Researcher: A tryptophan sits among acidic and hydrophobic neighbours at the binding site of our target, a DUF1727 domain-containing protein from the Terrabacteria group. We begin with a 66-residue minibinder.

Target: MACCTALGIAPEALQAGIESFSAAFGRIERVEVEGRQVFVALVKNPIGFTQVLHTLLLDQAPKHLLIAINDNLADGTDVSWLWDVDFELLQGRVQSVVVTGTRAEDMQLRLHYALVDMARVSLEKDLDGALARGLANAGPGGTLYILPTYTAMLAMRQVMQERGYVGRFWED

Starting binder: MIDDLTIEELIDEVIKDFKKYLSKSEIRSLAKAAKRLKKTGFSNEEVRKALYEHVEIWLRYKEKKQ

Predicted structure:
Amino acid sequence: MACCTALGIAPEALQAGIESFSAAFGRIERVEVEGRQVFVALVKNPIGFTQVLHTLLLDQAPKHLLIAINDNLADGTDVSWLWDVDFELLQGRVQSVVVTGTRAEDMQLRLHYALVDMARVSLEKDLDGALARGLANAGPGGTLYILPTYTAMLAMRQVMQERGYVGRFWED
Amino acid sequence: MIDDLTIEELIDEVIKDFKKYLSKSEIRSLAKAAKRLKKTGFSNEEVRKALYEHVEIWLRYKEKKQ
């Protein structure tokens, strides 16, 4: 009896999209975590976020996402820009999404009204728990895309360092 | 036929009892949400419901912060 294998990935299109994204919007960090390929792409603004979504969707592989939205500005209402991002592109294209950060509930509502299948969306307020859930969703041999705002990216790097996923000599 | 009530009218209805608890940025977010929802094809009734859900999330969040 043949064992089932993971679905094939078309990495050439994905790799080309990542390289183009890095040139346009700054560095995408890649790390292997417990047999998963993990990409961390900083999301700074709605135009950049929409471009990241276009890039991720270049190949047809099921998408496992972790979206981390903090509001590190004093007004606490920076989430208005979520409505300027084309999250409708994700409709029918994701296998799982973990939402986290101080504004996770706002992100969850945004996905609902982007017509994403909410059975595939989970909310995990604890960043460490969100990472664990995202890794579990992707599974060994899978790919997880982490899309954090700035302070969430800093917190995610700290969690990954504390868990030993990134080395002491981490470079840019 | 007028298919669209103004976004301002929908927002005013939703926030009439909560306005002093909402920031300018939160009210701006309601305007962005309403505009996106109408562009996506949601009815005025569906937009009104979404705006209430927005406000409820923010009020719960502020209550927890006390």
């Amino acid at each position: 009896m043949a064992c089932c294998t993971a679905l094939g990935i078309a990495p050439e299109a994905l790799q080309a999209g990542i390289e183009s994204f890095s040139a346009a919007f700054g560095r995408i960090e890649r790390v292997e975590v417990e047999g998963r390929q993990v990409f961390v792409a900083l999301v700074k603004n709605p135009i950049g976020f929409t471009q990241v979504l276009h890039t991720l969707l270049l190949d047809q592989a099921p998408k496992h996402l972790l979206i981390a939205i903090n509001d590190n500005l004093a007004d606490g209402t920076d989430v208005s820009w979520l409505w300027d991002v084309d999250f409708e592109l994700l409709q029918g294209r994701v296998q799982s999404v973990v939402v986290t950060g101080t504004r996770a509930e706002d992100m969850q509502l945004r996905l609902h009204y982007a017509l994403v299948d909410m059975a595939r969306v989970s909310l995990e307020k604890d960043l460490d728990g969100a990472l664990a859930r995202g890794l579990a969703n992707a599974g060994p041999g899978g790919t997880l895309y982490i899309l954090p705002t700035y302070t969430a990216m800093l917190a995610m790097r700290q969690v990954m360092q504390e868990r030993g996923y990134v080395g002491r000599f981490w470079e840019d | 036929m007028i298919d669209d009530l103004t976004i301002e009218e929908l927002i005013d209805e939703v926030i009439k009892d909560f306005k002093k608890y909402l920031s300018k940025s939160e009210i701006r977010s309601l305007a962005k949400a309403a505009k996106r929802l109408k562009k996506t094809g949601f009815s005025n009734e569906e937009v009104r419901k979404a705006l209430y859900e927005h406000v409820e999330i923010w009020l719960r969040y502020k209550e927890k912060k006390q």

Modeller: That tryptophan is the target's W83. Every structure and binding outcome here is computed, not measured.

Researcher: The first mutant is L37N+E53D. Binder L37, in helix 2, packs against target W83 and Y113; E53, in helix 3, touches target L109 and hydrogen-bonds to Y113. Should it bind worse than the start?

Modeller: Yes, far worse in the prediction, with no reliable pose. Asparagine probably suits those rings poorly, and aspartate may be too short to reach Y113.

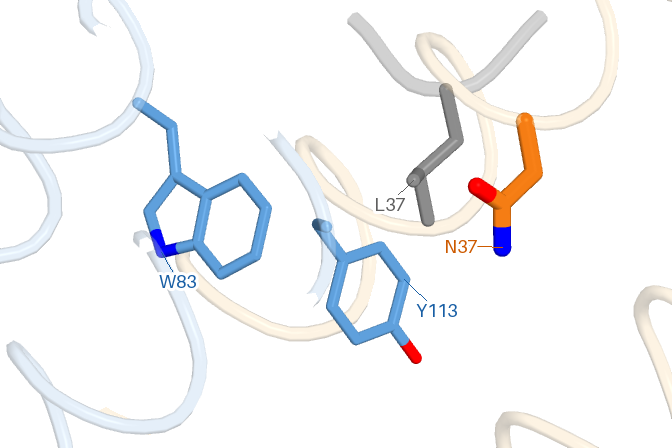
L37N beside target W83 and Y113, with the old side chain gray, the new one orange and target residues blue. Dashes in these pictures mark polar contacts in a single prediction; the description keeps to bonds found in a majority of the models.

Researcher: Binder S29 rests on target S80, while K49 grazes Y113. How does S29T+K49Q change binding?

Modeller: It boosts predicted binding and becomes the running best. T29 and Q49 keep the same partners, while binder Y61 now touches target E105 and hydrogen-bonds to E105 and D106. The contacts don't reveal which edit helps.

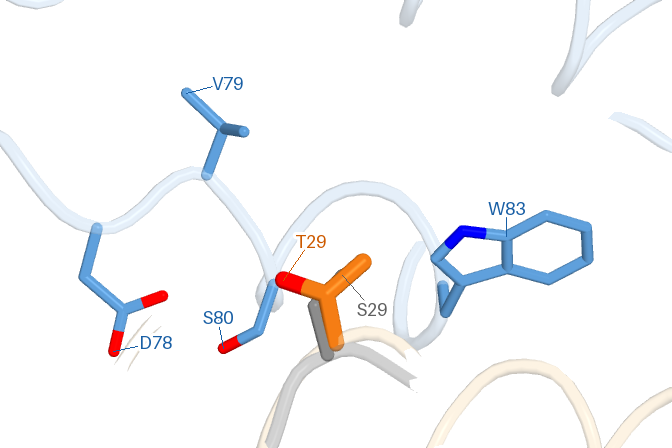
S29T with target D78, V79, S80 and W83.

Researcher: Binder A33 lies against target W83, as does L37. My colleague thinks A33E+L37K binds more poorly than the running best. Is that so?

Modeller: The prediction agrees, by a wide margin, and finds no convincing placement. Burying charges against the tryptophan is probably costly.

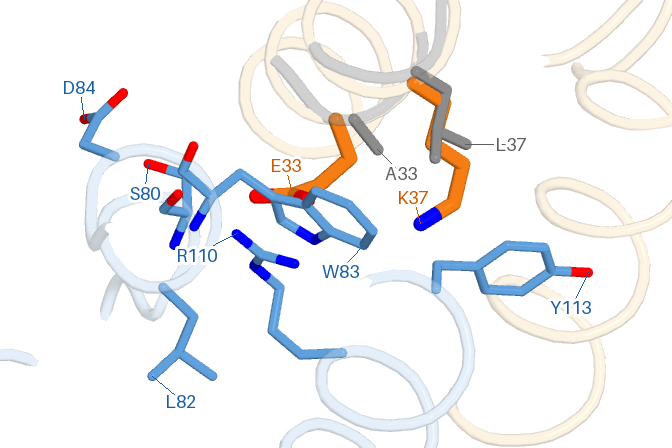
A33E+L37K laid onto the earlier design's pose, near target W83, R110 and Y113.

Researcher: Binder H54 contacts target L109 and hydrogen-bonds to W83. Y61 touches target R103 besides bonding to E105 and D106. Does H54L+Y61H favour or disfavour binding?

Modeller: Neither, as modelled, so it isn't kept. L54 packs against W83 and L109 without the hydrogen bond, H61 holds only E105, and binder R36 gains a bond to target D84's backbone. The edits could be neutral or could cancel.

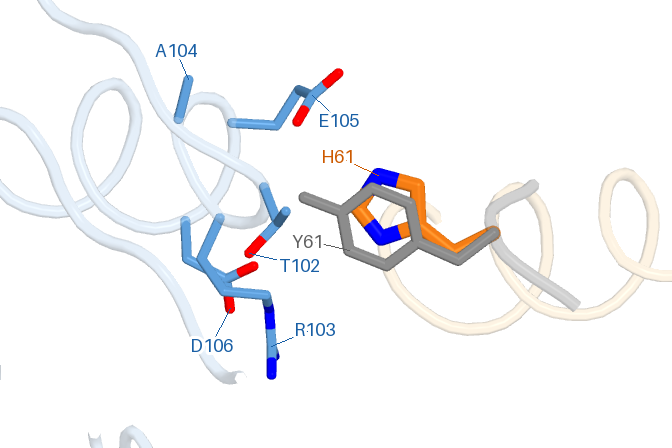
Y61H with target R103, E105 and D106.

Researcher: Binder loop residues D17 and K20 have no lasting target contact. True or false: D17A+K20E weakens binding.

Modeller: False; predicted binding barely shifts, and the running best stands. The new residues also stay clear of the target, which probably explains it, although binder S25 loses its hydrogen bond to target D78.

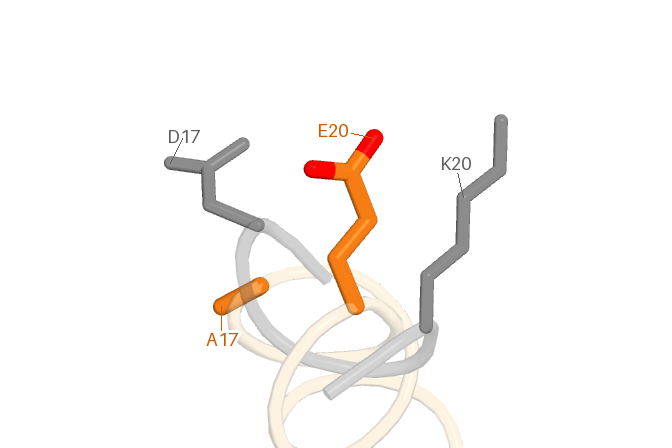
D17A+K20E, with no target residue close enough to draw.

Researcher: Binder K32 touches target S80 and forms a salt bridge with D84; L37 lies against W83 and Y113. Should we expect K32W+L37H to bind worse?

Modeller: Yes, much worse. W32 adds contact with target W81 but loses the salt bridge, and H37 puts a more polar group against the rings. Binder F42 also leaves target L115, and H54 and Y61 lose their bonds to W83 and D106. Either edit could be unsettling the interface.

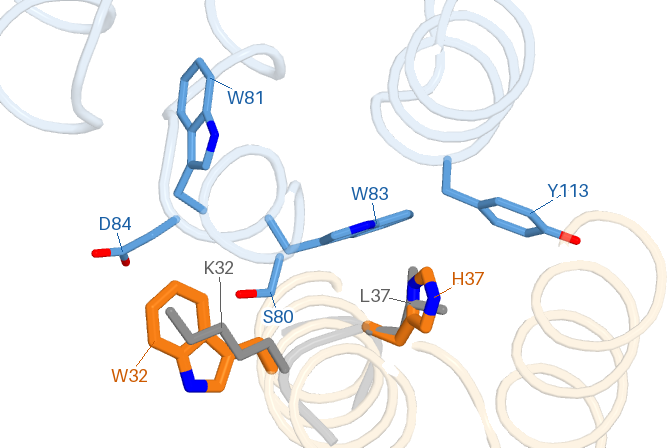
K32W+L37H with target S80, W81, W83, D84 and Y113.

Researcher: Binder W58 hydrogen-bonds to target D106, and A33 meets W83. What does A33M+W58Y do?

Modeller: It erodes predicted binding and is dropped. Y58 only brushes target R103 and D106. M33 reaches both W83 and Y113, but binder L37 loses contact with W83, and H54 its bond to that ring. R36 gains the D84 backbone bond. Methionine may crowd its neighbours, though losing W58's bond could matter too.

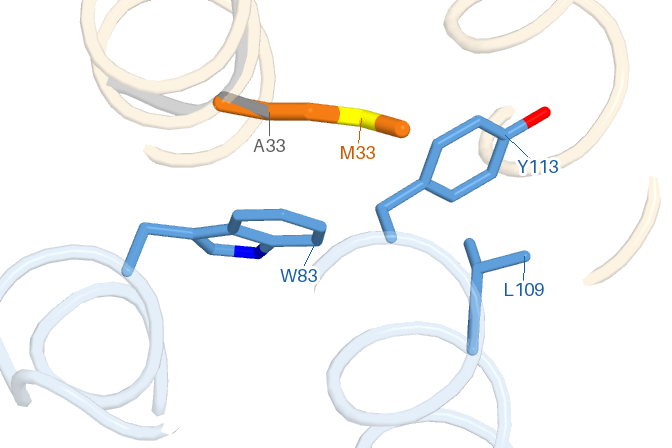
A33M with target W83, L109 and Y113.

Researcher: Binder S25 hydrogen-bonds to target D78. R36 lies on target W83 near the like-charged R110, bonds to the backbone of W83 and V85, and forms salt bridges with D86 and E88. Is my colleague right that S25K+R36Q binds more poorly?

Modeller: Yes, far more poorly in the model. K25 merely touches D78, Q36 retains only W83 packing and a hydrogen bond to E88, and binder Y61 lets go of E105 and D106. I suspect the loss of arginine's charge and backbone bonds, though S25K may contribute.

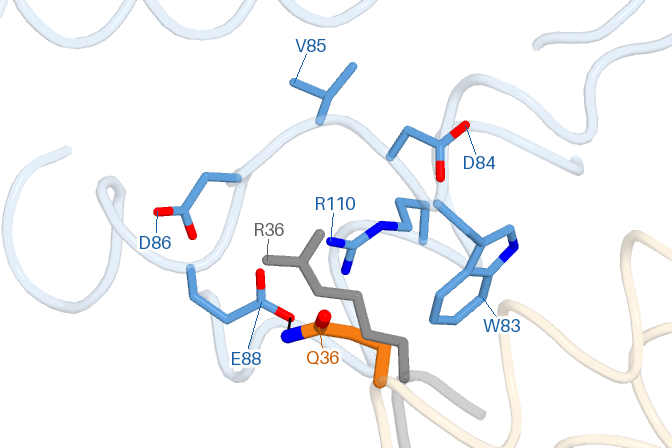
R36Q with target W83, V85, D86, E88 and R110.

Researcher: Binder loop residue F42 sits against target Y113 and L115, and Y61 bonds to E105 and D106. How would you judge F42M+Y61F?

Modeller: It strongly disfavours computed binding. M42 keeps only Y113, and F61, lacking the hydroxyl, just rests on E105. Binder K32 gains a bond to target S80. Poorer hydrophobic coverage or the lost hydrogen bonds could be responsible.

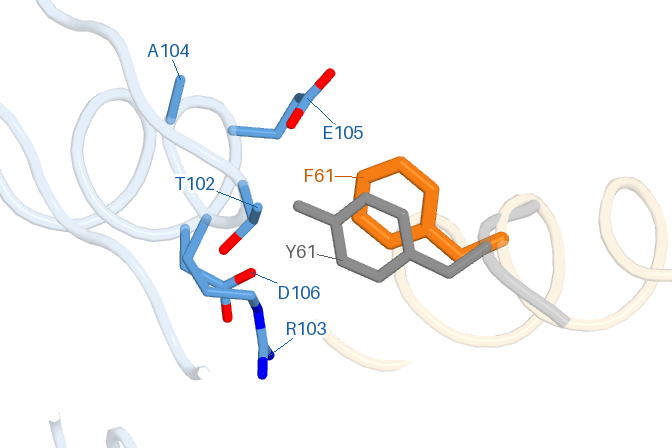
Y61F with target R103, E105 and D106.

Researcher: Binder L37 contacts target W83 and Y113, and E53 contacts L109 and Y113. True or false: L37W+E53V makes a weaker binder.

Modeller: True, it is predicted to be much weaker, with no trustworthy pose. Tryptophan may be too bulky between those rings, and valine cannot hydrogen-bond to Y113.

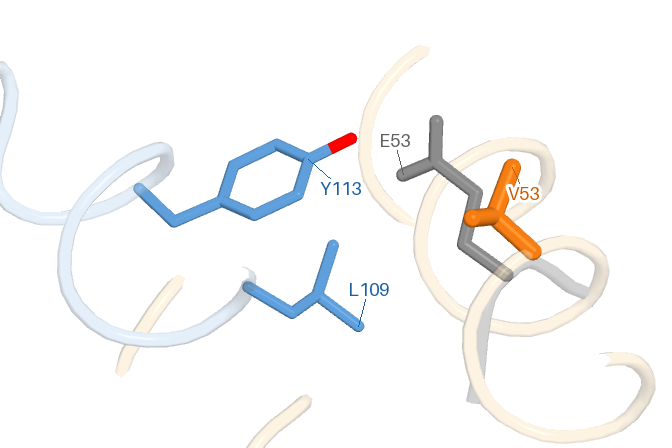
E53V laid onto the earlier design's pose, near target L109 and Y113.

Researcher: Binder I57 packs against target E105 and L109, while R36 pairs with D86 and E88. Should R36W+I57K fall below the running best?

Modeller: Yes, predicted binding is far worse, and the pose is uncertain. Tryptophan cannot form those salt bridges, and lysine is probably a poor cover for L109.

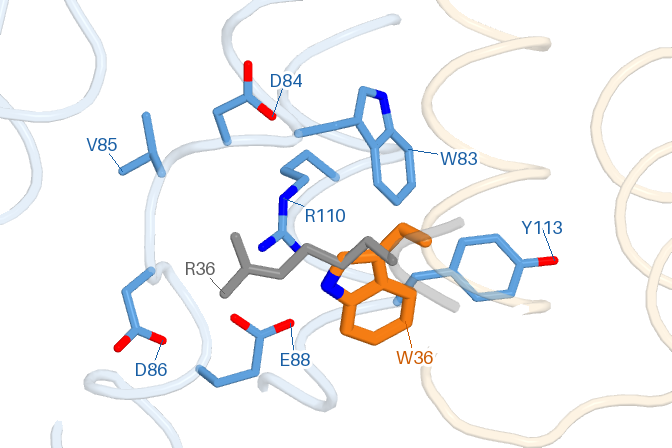
R36W with target W83, D86, E88 and R110.

Researcher: Binder D3 sits in a loop with no stable target contact, and H54 meets target W83 and L109. What is the effect of D3E+H54L?

Modeller: Predicted binding improves, making this the running best. E3 stays off the interface, and L54 packs against W83 and L109. Binder R36 gains the D84 backbone bond and contact with target R110. Leucine plausibly suits this hydrophobic spot, and Y61H may have masked that earlier, but I can't exclude D3E.

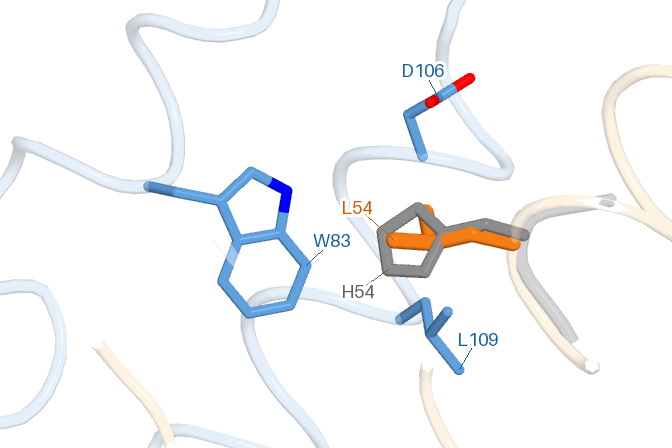
H54L with target W83, D106 and L109.

Researcher: R36F+L37N replaces the binder's arginine beside target D86 and E88 and its leucine on W83 and Y113. My colleague expects poorer binding. Do you?

Modeller: Yes, the predicted drop is large, with no credible pose. The mutant probably gives up both charge pairing and hydrophobic fit.

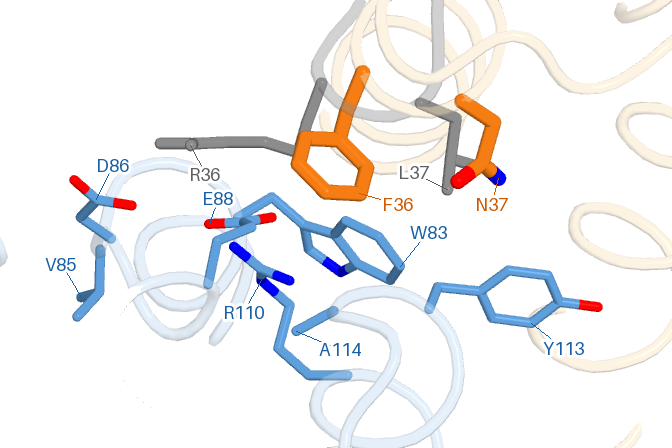
R36F+L37N with target W83, D86, E88 and Y113.

Researcher: Binder V47, in helix 3, has no regular target partner; Y61 touches target R103, E105 and D106. Does V47I+Y61Q help or hinder?

Modeller: Neither, by the prediction, so it isn't adopted. I47 stays off the interface, Q61 only skims target T102, R103, E105 and D106, and binder R36 loses contact with R110. Y61's bonds therefore look dispensable here, which shifts suspicion in F42M+Y61F toward F42M without proving it.

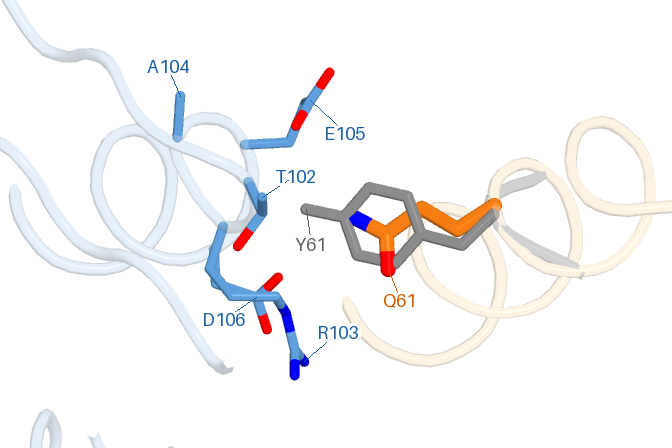
Y61Q with target T102, R103, E105 and D106.

Researcher: Binder A33 touches target W83, and F42 touches Y113 and L115. True or false: A33R+F42Y weakens binding.

Modeller: True, severely in the model, which gives no dependable pose. Arginine may not fit where alanine sits, and tyrosine adds a hydroxyl to a largely hydrophobic contact.

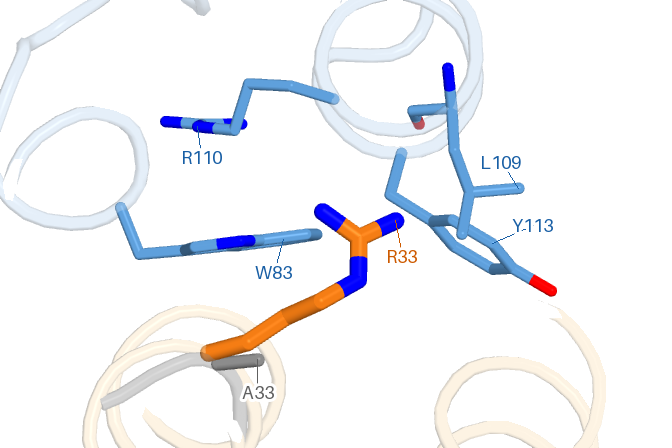
A33R laid onto the earlier design's pose, near target W83, L109, R110 and Y113.

Researcher: Binder K32 pairs with target D84, and R36 with D86 and E88. Should K32R+R36E bind worse than the running best?

Modeller: Yes, far worse as computed, without a settled pose. K32R preserves the charge, so the likelier cause is glutamate at 36 repelling the target's acids.

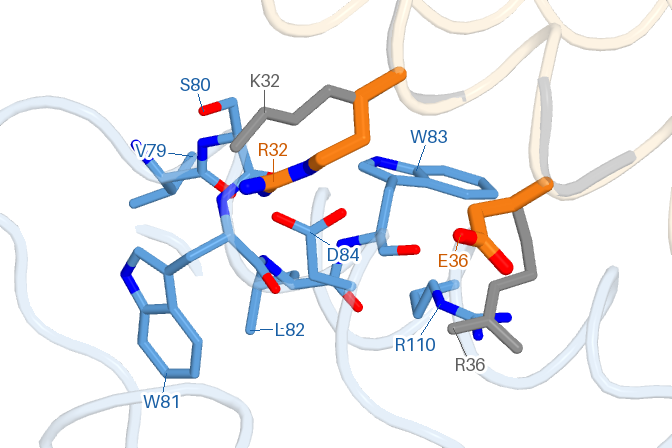
K32R+R36E laid onto the earlier design's pose, near target S80, W83, D84 and R110.

Researcher: Which design comes out best overall?

Modeller: The one carrying D3E+S29T+K49Q+H54L. It has a confidently modelled interface and is predicted to bind far better than the start.

Final binder: MIEDLTIEELIDEVIKDFKKYLSKSEIRTLAKAAKRLKKTGFSNEEVRQALYELVEIWLRYKEKKQ

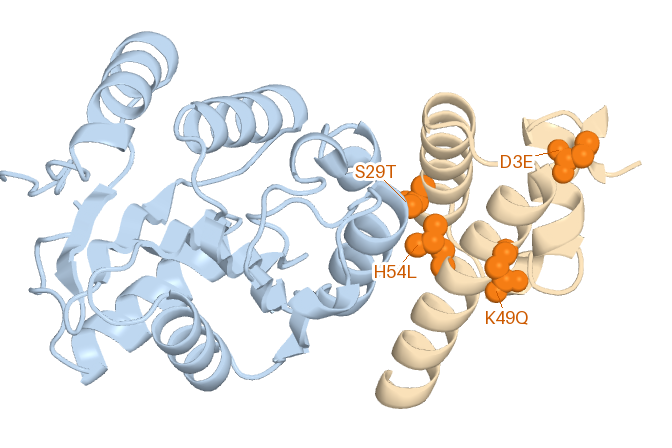
The final complex, with the target pale blue, the binder pale orange and side chains that differ from the start as orange spheres.

Researcher: So what does this target want from a binder?

Modeller: The predictions favour a close hydrophobic fit around target W83, L109, Y113 and L115: a small alanine at binder position 33, leucines at 37 and 54, phenylalanine at 42 and isoleucine at 57. Around that, they favour R36 for target D86, E88 and the nearby backbone, K32 for D84, E53 for Y113 and W58 for D106. T29 and Q49 belong to the best design, while positions 17, 20, 47 and 61 seem more forgiving.

They argue against enlarging 33, putting polar or bulky residues at 37, and removing the positive charge at 36. Because the edits come in pairs, each single-position preference remains an inference.